The target is a protein from Pseudomonadota annotated as ADP-ribosyl-(dinitrogen reductase) hydrolase, or possibly one domain of it. Its site spans a highly charged helix, neighbouring strands and several loops, including one near the N-terminus.

Target sequence: MVTRHKVSEAEIHEAFASRDGGILEDTRAENRTIPPTLWFIAETFKGRLLKIVFIQDGENTIIKTAYEPNREEIRIYDKYKD

Starting antibody Fv: VH: QVQLQESGAEVMKPGASVKISCKATGYNFAYNVMEWMKQRPGGGLEYIGEILPKYDNTYYNEKFKGKATFTADTSSNTAYMQLSSLTSEDSAVYYCARRRYMPGYWGQGTTLTVSS VL: DIELTQSPATLSVTPGDSVSLSCRASQSIDTDLHWYQQKSHEPPRLLIKYASRLLSGIPSRFSGSGSGTDFTLSINSVETEDFGMYFCGQVLTIPITFGGGTKLEIK

Computed backbone of the complex, before any changes:
């Protein structure tokens, strides 16, 4: 069982600021959206690893969800972030 | 600079328990997964499992459930692995390794010898 | 668990020779395979990630190829510092697993 840990707005801002890998698109057919759903993994300033899921609508960034990624999500990001 | 310092070599009797330590410096210990590996004479590597120190989240390879127990002390930046009910099959070198995206930094290894 | 079979078990060569080391997986692991080097009394050192991506600081004489079940580590013009053990490891599924290793030794 996985215990959920709260993610603050400040931590989300820190993850955006510290991102050093690419932004990936969720391209699975059942999850396609217009505009597309985007995601990345980055650290907060204290080293907490977060997956940030969002939509970019013009200049507006709409946060869909943010949480600590599991092992598989981290592997996928590391594999494709460059 | 990331460094992982493991505790010294141990010689133990069958049936005993041992606790191997891995002290981390140079990174945020609490938020980084620590993996544990076993290497027998002859070179075979086996993944034992891992712990995320901040939350005490553990995963154990089925082969090591009941044998290995992981703990971590975030105040001393030290991870521990306890091995119980030792047998000669437990004689090996044990490594800790930090995984961010991949395990890039390994401790120097702790040699365990179990003999009667 | 995914089994990795490395061959040959031992490869005896002279410095300057070019060599290839094989790793075969019991089922497809896409490109989620890493290659490690281990010298005597040292922990393993990551050389190549995701089958073909050379880590920073690793000499360009090392290269990796393959996908699915068959993978190769190549060393173009072996140098004396390259002698030691080489392991493949898969990271697609947990538990992660390793091959039995190939010993690269001086002839």
């Amino acid at each position: 069982m996985v215990t959920r840990h709260k993610v603050s707005e400040a931590e989300i801002h820190e993850a955006f600021a510290s991102r050093d890998g690419g932004i990936l698109e969720d391209t699975r057919a059942e999850n396609r959206t217009i505009p597309p759903t985007l995601w990345f993994i980055a650290e907060t300033f204290k080293g907490r690893l977060l997956k940030i899921v969002f939509i970019q609508d013009g200049e507006n960034t709409i946060i869909k969800t943010a949480y600590e990624p599991n092992r598989e999500e981290i592997r996928i990001y590391d594999k494709y972030k460059d | 600079q990331v460094q992982l310092q493991e505790s010294g070599a141990e010689v133990m009797k069958p049936g005993a328990s041992v606790k191997i330590s891995c002290k981390a410096t140079g990174y945020n210990f609490a938020y980084n997964v620590m993996e544990w590996m076993k290497q027998r004479p002859g070179g075979g590597l086996e993944y034992i499992g891992e712990i995320l120190p901040k939350y005490d989240n553990t995963y154990y390879n089925e082969k090591f459930k009941g044998k290995a127990t992981f703990t971590a002390d975030t105040s001393s930046n030290t991870a521990y692995m306890q091995l119980s009910s030792l047998t000669s099959e437990d004689s090996a070198v044990y490594y800790c390794a930090r995984r961010r995206y991949m395990p890039g930094y390994w401790g120097q290894g702790t040699t365990l010898t179990v003999s009667s | 668990d995914i089994e990795l079979t490395q061959s040959p078990a031992t490869l005896s060569v002279t410095p300057g020779d070019s060599v290839s080391l094989s790793c075969r997986a019991s089922q497809s692991i896409d490109t989620d395979l890493h290659w490690y080097q281990q010298k005597s009394h040292e922990p393993p050192r990551l050389l190549i990630k995701y089958a073909s991506r050379l880590l920073s600081g690793i000499p360009s004489r090392f290269s990796g190829s393959g996908s699915g079940t068959d993978f190769t580590l190549s060393i173009n013009s072996v140098e004396t510092e390259d002698f030691g053990m080489y392991f493949c490891g898969q990271v697609l599924t947990i538990p992660i697993t390793f091959g039995g290793g190939t010993k690269l030794e001086i002839k």

Every structure and binding effect described here is computed, not measured. H: and L: mark the antibody's heavy and light chains, and unprefixed residues belong to the target. Numbering runs sequentially along each chain.

## Trial 1: Two heavy-chain loops

The starting design, our current lead, receives H:Y55L/H:R100E. H:Y55 rests against H5 and hydrogen-bonds to E68, while H:R100 forms a salt bridge with E43.

The pair is predicted to weaken binding greatly, and no reliable complex emerges. Losing the tyrosine hydroxyl and placing an acid beside E43 could both contribute.

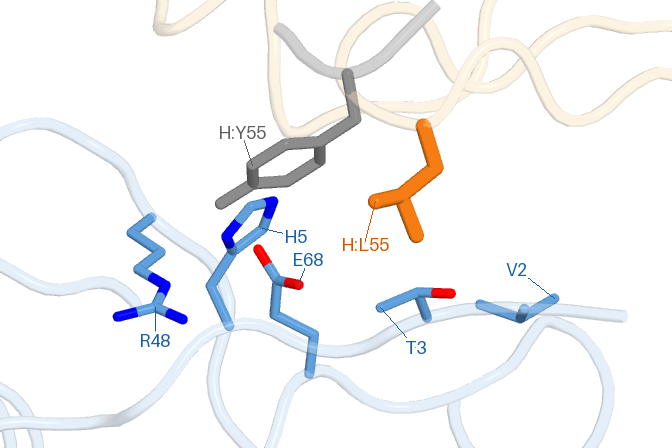
H:Y55L near H5 and E68, with the old side chain gray, the new one orange and target residues blue. Dashes in these pictures mark polar contacts in a single prediction; the text counts only contacts that most of the models share.

## Trial 2: A tyrosine and an aspartate

H:Y55L/L:D32R repeats the tyrosine substitution and replaces an aspartate that pairs with R75 and K79.

This variant ranks far lower, with its placement uncertain. Arginine would probably repel those basic residues, although H:Y55L may share the blame.

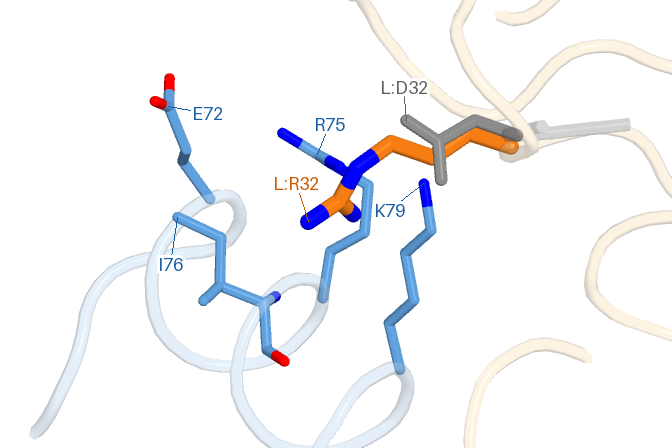
L:D32R overlaid on the current lead's pose, near R75 and K79.

## Trial 3: Serine in CDR-H1

H:N28S shortens a residue that hydrogen-bonds to the K46 backbone.

Predicted binding is essentially unchanged, so the current lead stays. Serine makes the same bond, suggesting that either small polar side chain can serve.

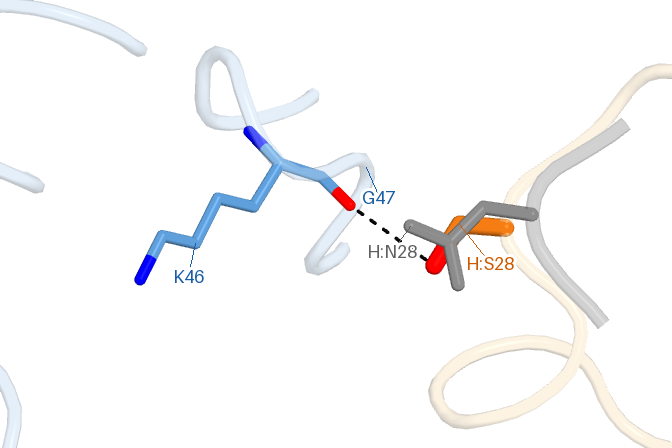
H:N28S beside K46 and G47.

## Trial 4: Proline in CDR-L3

L:V91P replaces a valine that only grazes R75.

The substitution is expected to help and joins the current lead. The backbone at L:P91 hydrogen-bonds to R71, while H:R99 loses its packing against R71 and H:R100 its packing against E43. Proline restricts backbone motion, so it may hold the loop in a shape suited to receiving R71.

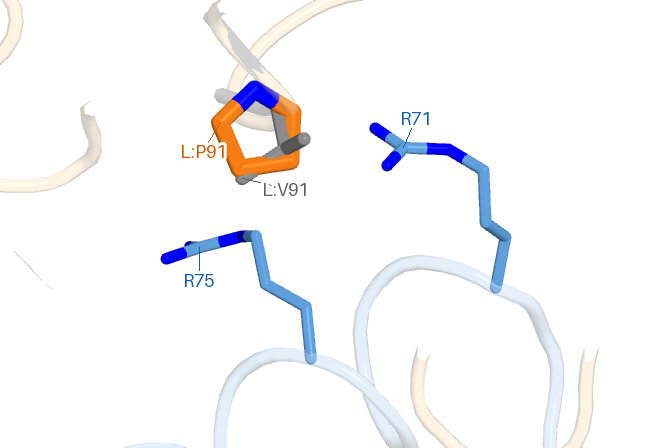
L:V91P with R71 and R75.

## Trial 5: Glutamate in CDR-H2

H:L52E puts an acid in place of a leucine with no consistent target contact.

It ranks about level and is not kept. The glutamate lies near the similarly charged E68 and finds no partner, which may be why it adds nothing.

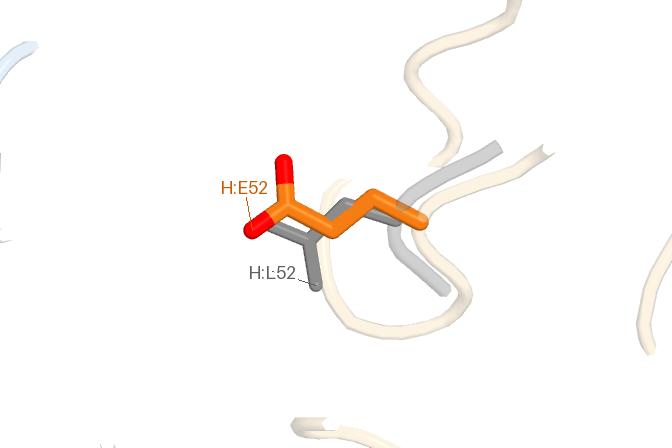
H:L52E, with no target residue close enough to draw.

## Trial 6: Moving a positive charge

H:K54L/L:I94R replaces a lysine lacking any steady contact and an isoleucine that leans on R71.

Together they are predicted to weaken binding, and both are dropped. H:L54 brushes E68, while L:R94 lies against R71. Repulsion between the arginines is a possible cost in this setting, but neither substitution is tested alone.

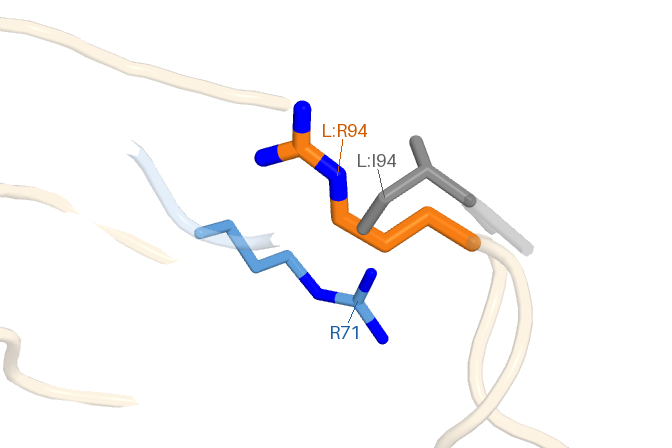
L:I94R next to R71.

## Trial 7: One methyl group

L:I96V trims a CDR-L3 residue that makes no lasting contact with the target.

The ranking hardly moves, and the current lead stands. Valine skims R71, which gains salt bridges to H:E35 and H:E50 but loses contact with L:P91 and L:I94. These exchanges may cancel out.

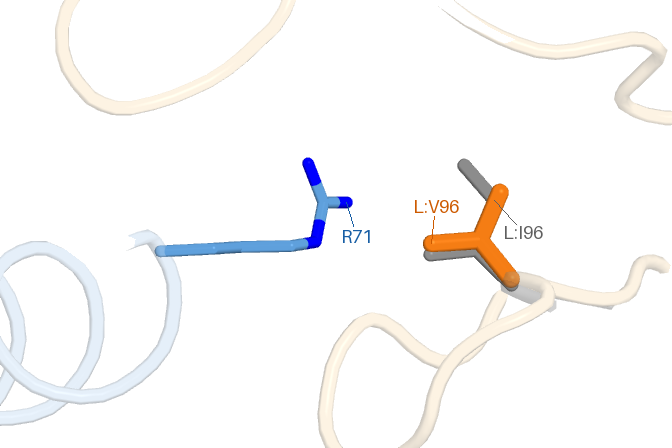
L:I96V near R71.

## Trial 8: Across four loops

Next comes H:Y55N/H:R100N/L:T31D/L:L92Y. H:Y55 contacts H5 and E68, and H:R100 engages E43 and the G47 backbone. L:T31 hydrogen-bonds to K79, as the L:L92 backbone does to R71.

The set is expected to hurt badly and yields no trustworthy pose. The asparagines may be too short to reach the old partners, though the effects cannot be separated.

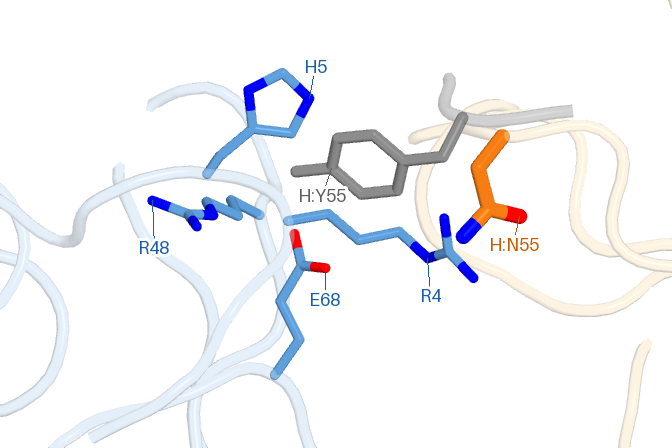
H:Y55N among R4, H5, R48 and E68.

## Trial 9: Around the heavy chain

H:A30K/H:L52E/H:P103I/H:G104T changes four residues, none in steady contact with the target.

This combination ranks higher and becomes the current lead. H:E52 forms a salt bridge with R4 despite remaining near E68, H:K54 meets H5, and H:Y55 extends its packing to V2 and R4.

The other three new residues still lack steady contacts. Since H:L52E alone makes no difference, one or more of them may reshape the loops toward the target's N-terminus.

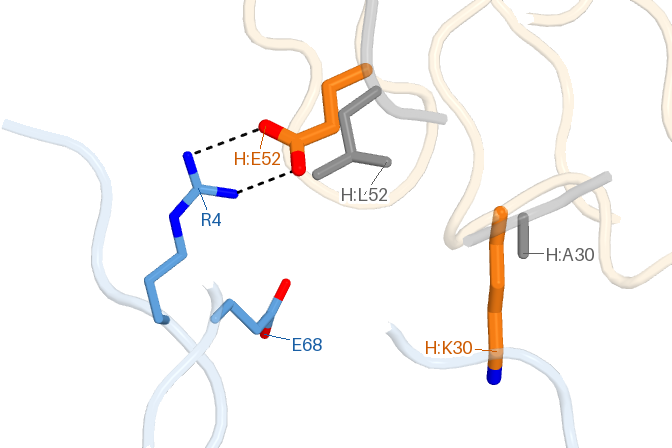
H:L52E and H:A30K, shown with R4 and E68.

## Trial 10: Hydroxyls and a carboxylate

In H:Y55L/L:D30N/L:Y50F/L:I96V, the heavy-chain tyrosine being replaced contacts V2, R4, H5 and E68. L:D30 pairs with K79, L:Y50 hydrogen-bonds to D78 and covers K79, and L:I96 now grazes R71.

Binding is predicted to weaken sharply, with no dependable pose. L:I96V was neutral earlier, so suspicion falls on the other three, which each give up a hydroxyl or a charge.

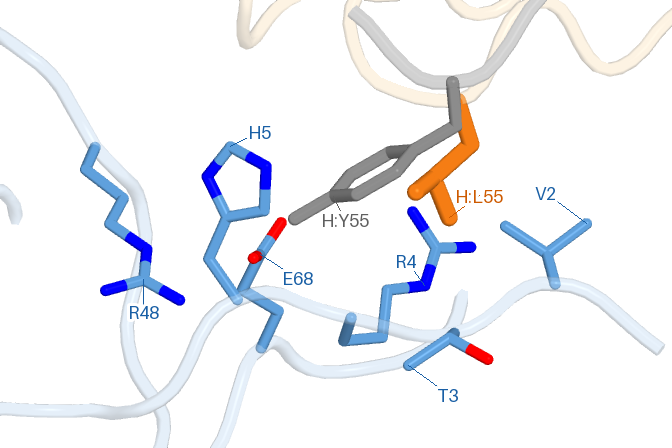
H:Y55L overlaid on the current lead's pose, near V2, R4, H5 and E68.

## Trial 11: Along the strands and helix

H:N28T/H:Y31V/H:Y101K/L:T31R alters hydrogen-bond partners of K46 (H:N28) and K79 (L:T31), plus two aromatics. H:Y31 lies against R48, and H:Y101 nestles among I41, L49, I74 and Y77.

The result ranks far lower. H:T28 keeps the backbone bond, but H:V31 merely brushes G47, and L:R31 touches K79 without hydrogen bonding. H:K101 trades the hydrophobic patch for a salt bridge to D20. Lost aromatic packing is a plausible cause, alongside a looser hold on the N-terminus.

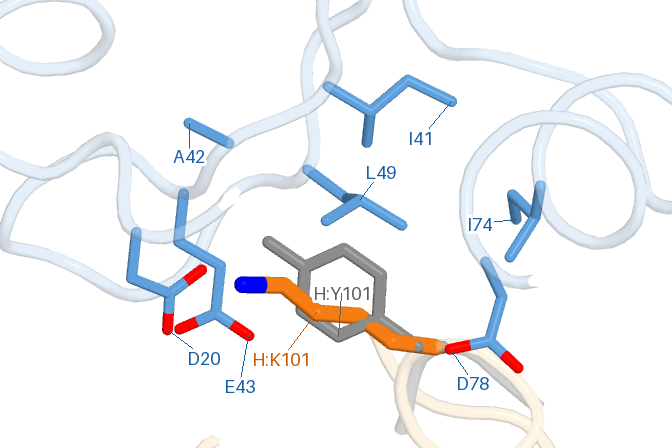
H:Y101K with D20, I41, L49 and I74.

## Trial 12: Tyrosine in CDR-H3

H:R100Y replaces the arginine paired with E43.

No clear change in binding is predicted, and arginine stays. Tyrosine lies against E43 and hydrogen-bonds to it, apparently an adequate substitute for charge pairing. The H:E52 bridge to R4 also disappears, hinting that it is dispensable.

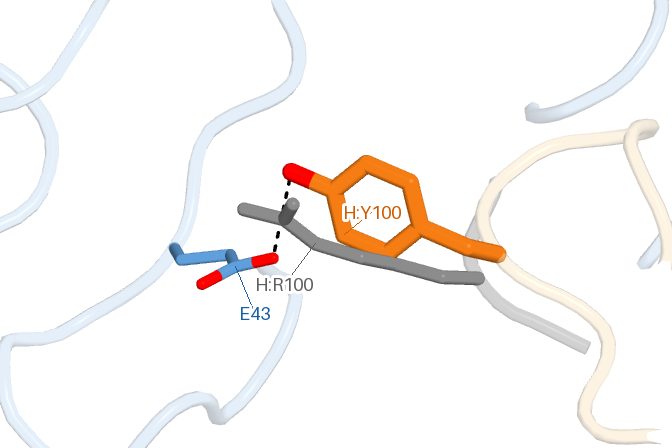
H:R100Y beside E43.

## Trial 13: Loops and framework

H:Y31G/L:T31E/L:K49N/L:L92E changes residues that respectively rest on R48, hydrogen-bond to K79, lightly touch D78 and lie against R75.

These substitutions are expected to hurt severely, leaving the pose unresolved. Losing the packing on both arginines may matter, and adding acids near the basic helix residues is evidently not enough to compensate.

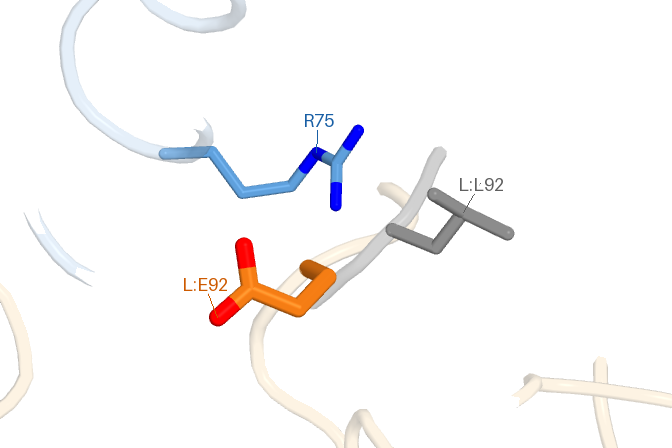
L:L92E next to R75.

## Trial 14: CDR-H2 and the light-chain loops

H:Y55M/L:D32L/L:Y50W/L:L92D replaces the tyrosine spanning the N-terminal loop and E68, plus three helix contacts. L:D32 pairs with R75 and K79, L:Y50 meets D78 and K79, and L:L92 touches R75.

The variant ranks far below the current lead and cannot be placed reliably. Lost salt bridges and tyrosine hydrogen bonds are likely contributors.

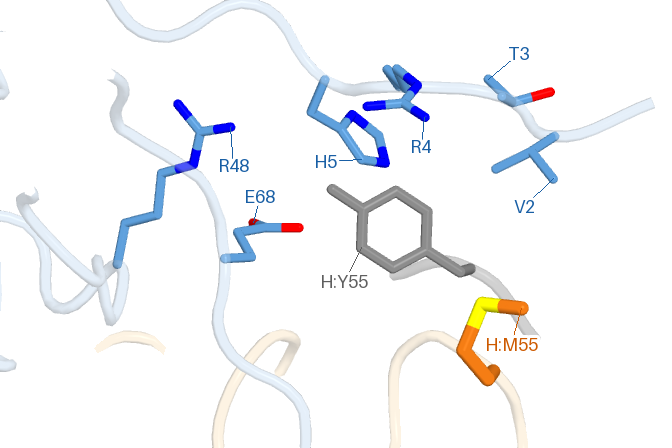
H:Y55M among V2, R4, H5 and E68.

## Trial 15: Revisiting a pair

H:K54L/L:I94R returns in a different background. H:K54 now rests on H5, while L:I94 still lies against R71.

This time the pair is predicted to strengthen binding and is kept. H:L54 retains the H5 contact, and L:R94 sits against R71 despite their like charges. With CDR-H2 now engaging H5 at this position, leucine may offer a better packing surface. The arginine's contacts match those in trial 6, so they do not explain the reversal.

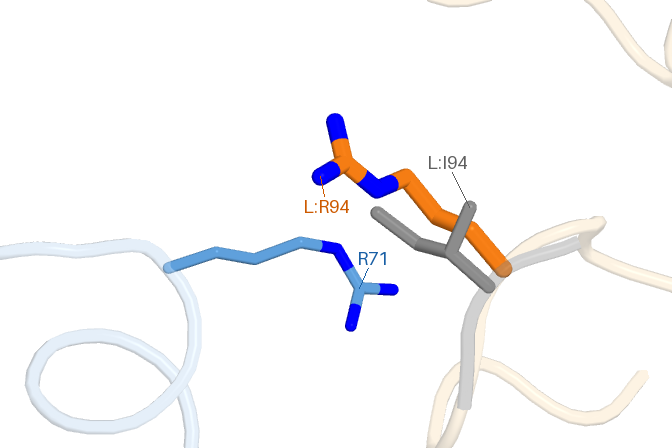
L:I94R alongside R71.

## What the predictions favor

The best design comes from trial 15 and ranks far higher than the start. It carries H:A30K/H:L52E/H:K54L/H:P103I/H:G104T and L:V91P/L:I94R.

Final sequence: VH: QVQLQESGAEVMKPGASVKISCKATGYNFKYNVMEWMKQRPGGGLEYIGEIEPLYDNTYYNEKFKGKATFTADTSSNTAYMQLSSLTSEDSAVYYCARRRYMITYWGQGTTLTVSS VL: DIELTQSPATLSVTPGDSVSLSCRASQSIDTDLHWYQQKSHEPPRLLIKYASRLLSGIPSRFSGSGSGTDFTLSINSVETEDFGMYFCGQPLTRPITFGGGTKLEIK

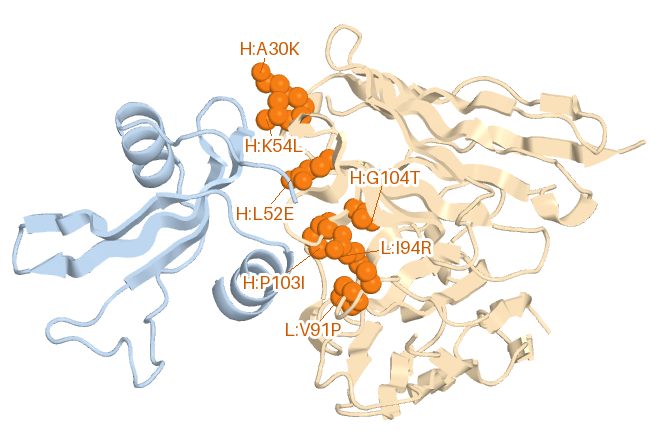
The final complex, with the target pale blue, the binder pale orange and side chains that differ from the start as orange spheres.

On the heavy chain, the predictions favor tyrosines: H:Y55 between the N-terminal loop and E68, H:Y101 on the hydrophobic patch around I41 and I74, and H:Y31 against K46 through R48. H:28 accepts asparagine or serine for the K46 backbone, and H:100 accepts arginine or tyrosine for E43.

The light chain complements the helix. Acids at L:D30 and L:D32 meet K79, with L:D32 also reaching R75, while the hydroxyl-bearing L:T31 and L:Y50 bond to K79 and D78. L:L92 supplies nonpolar packing on R75. Proline at L:91, whose backbone meets R71, is the only substitution predicted to help on its own.

The predictions disfavor stripping out these aromatics, hydroxyls and acids, although that evidence comes entirely from combined substitutions. They favor keeping those anchors and adjusting the residues around them, with attention to context: H:K54L/L:I94R is expected to help only after the heavy-chain loops have changed.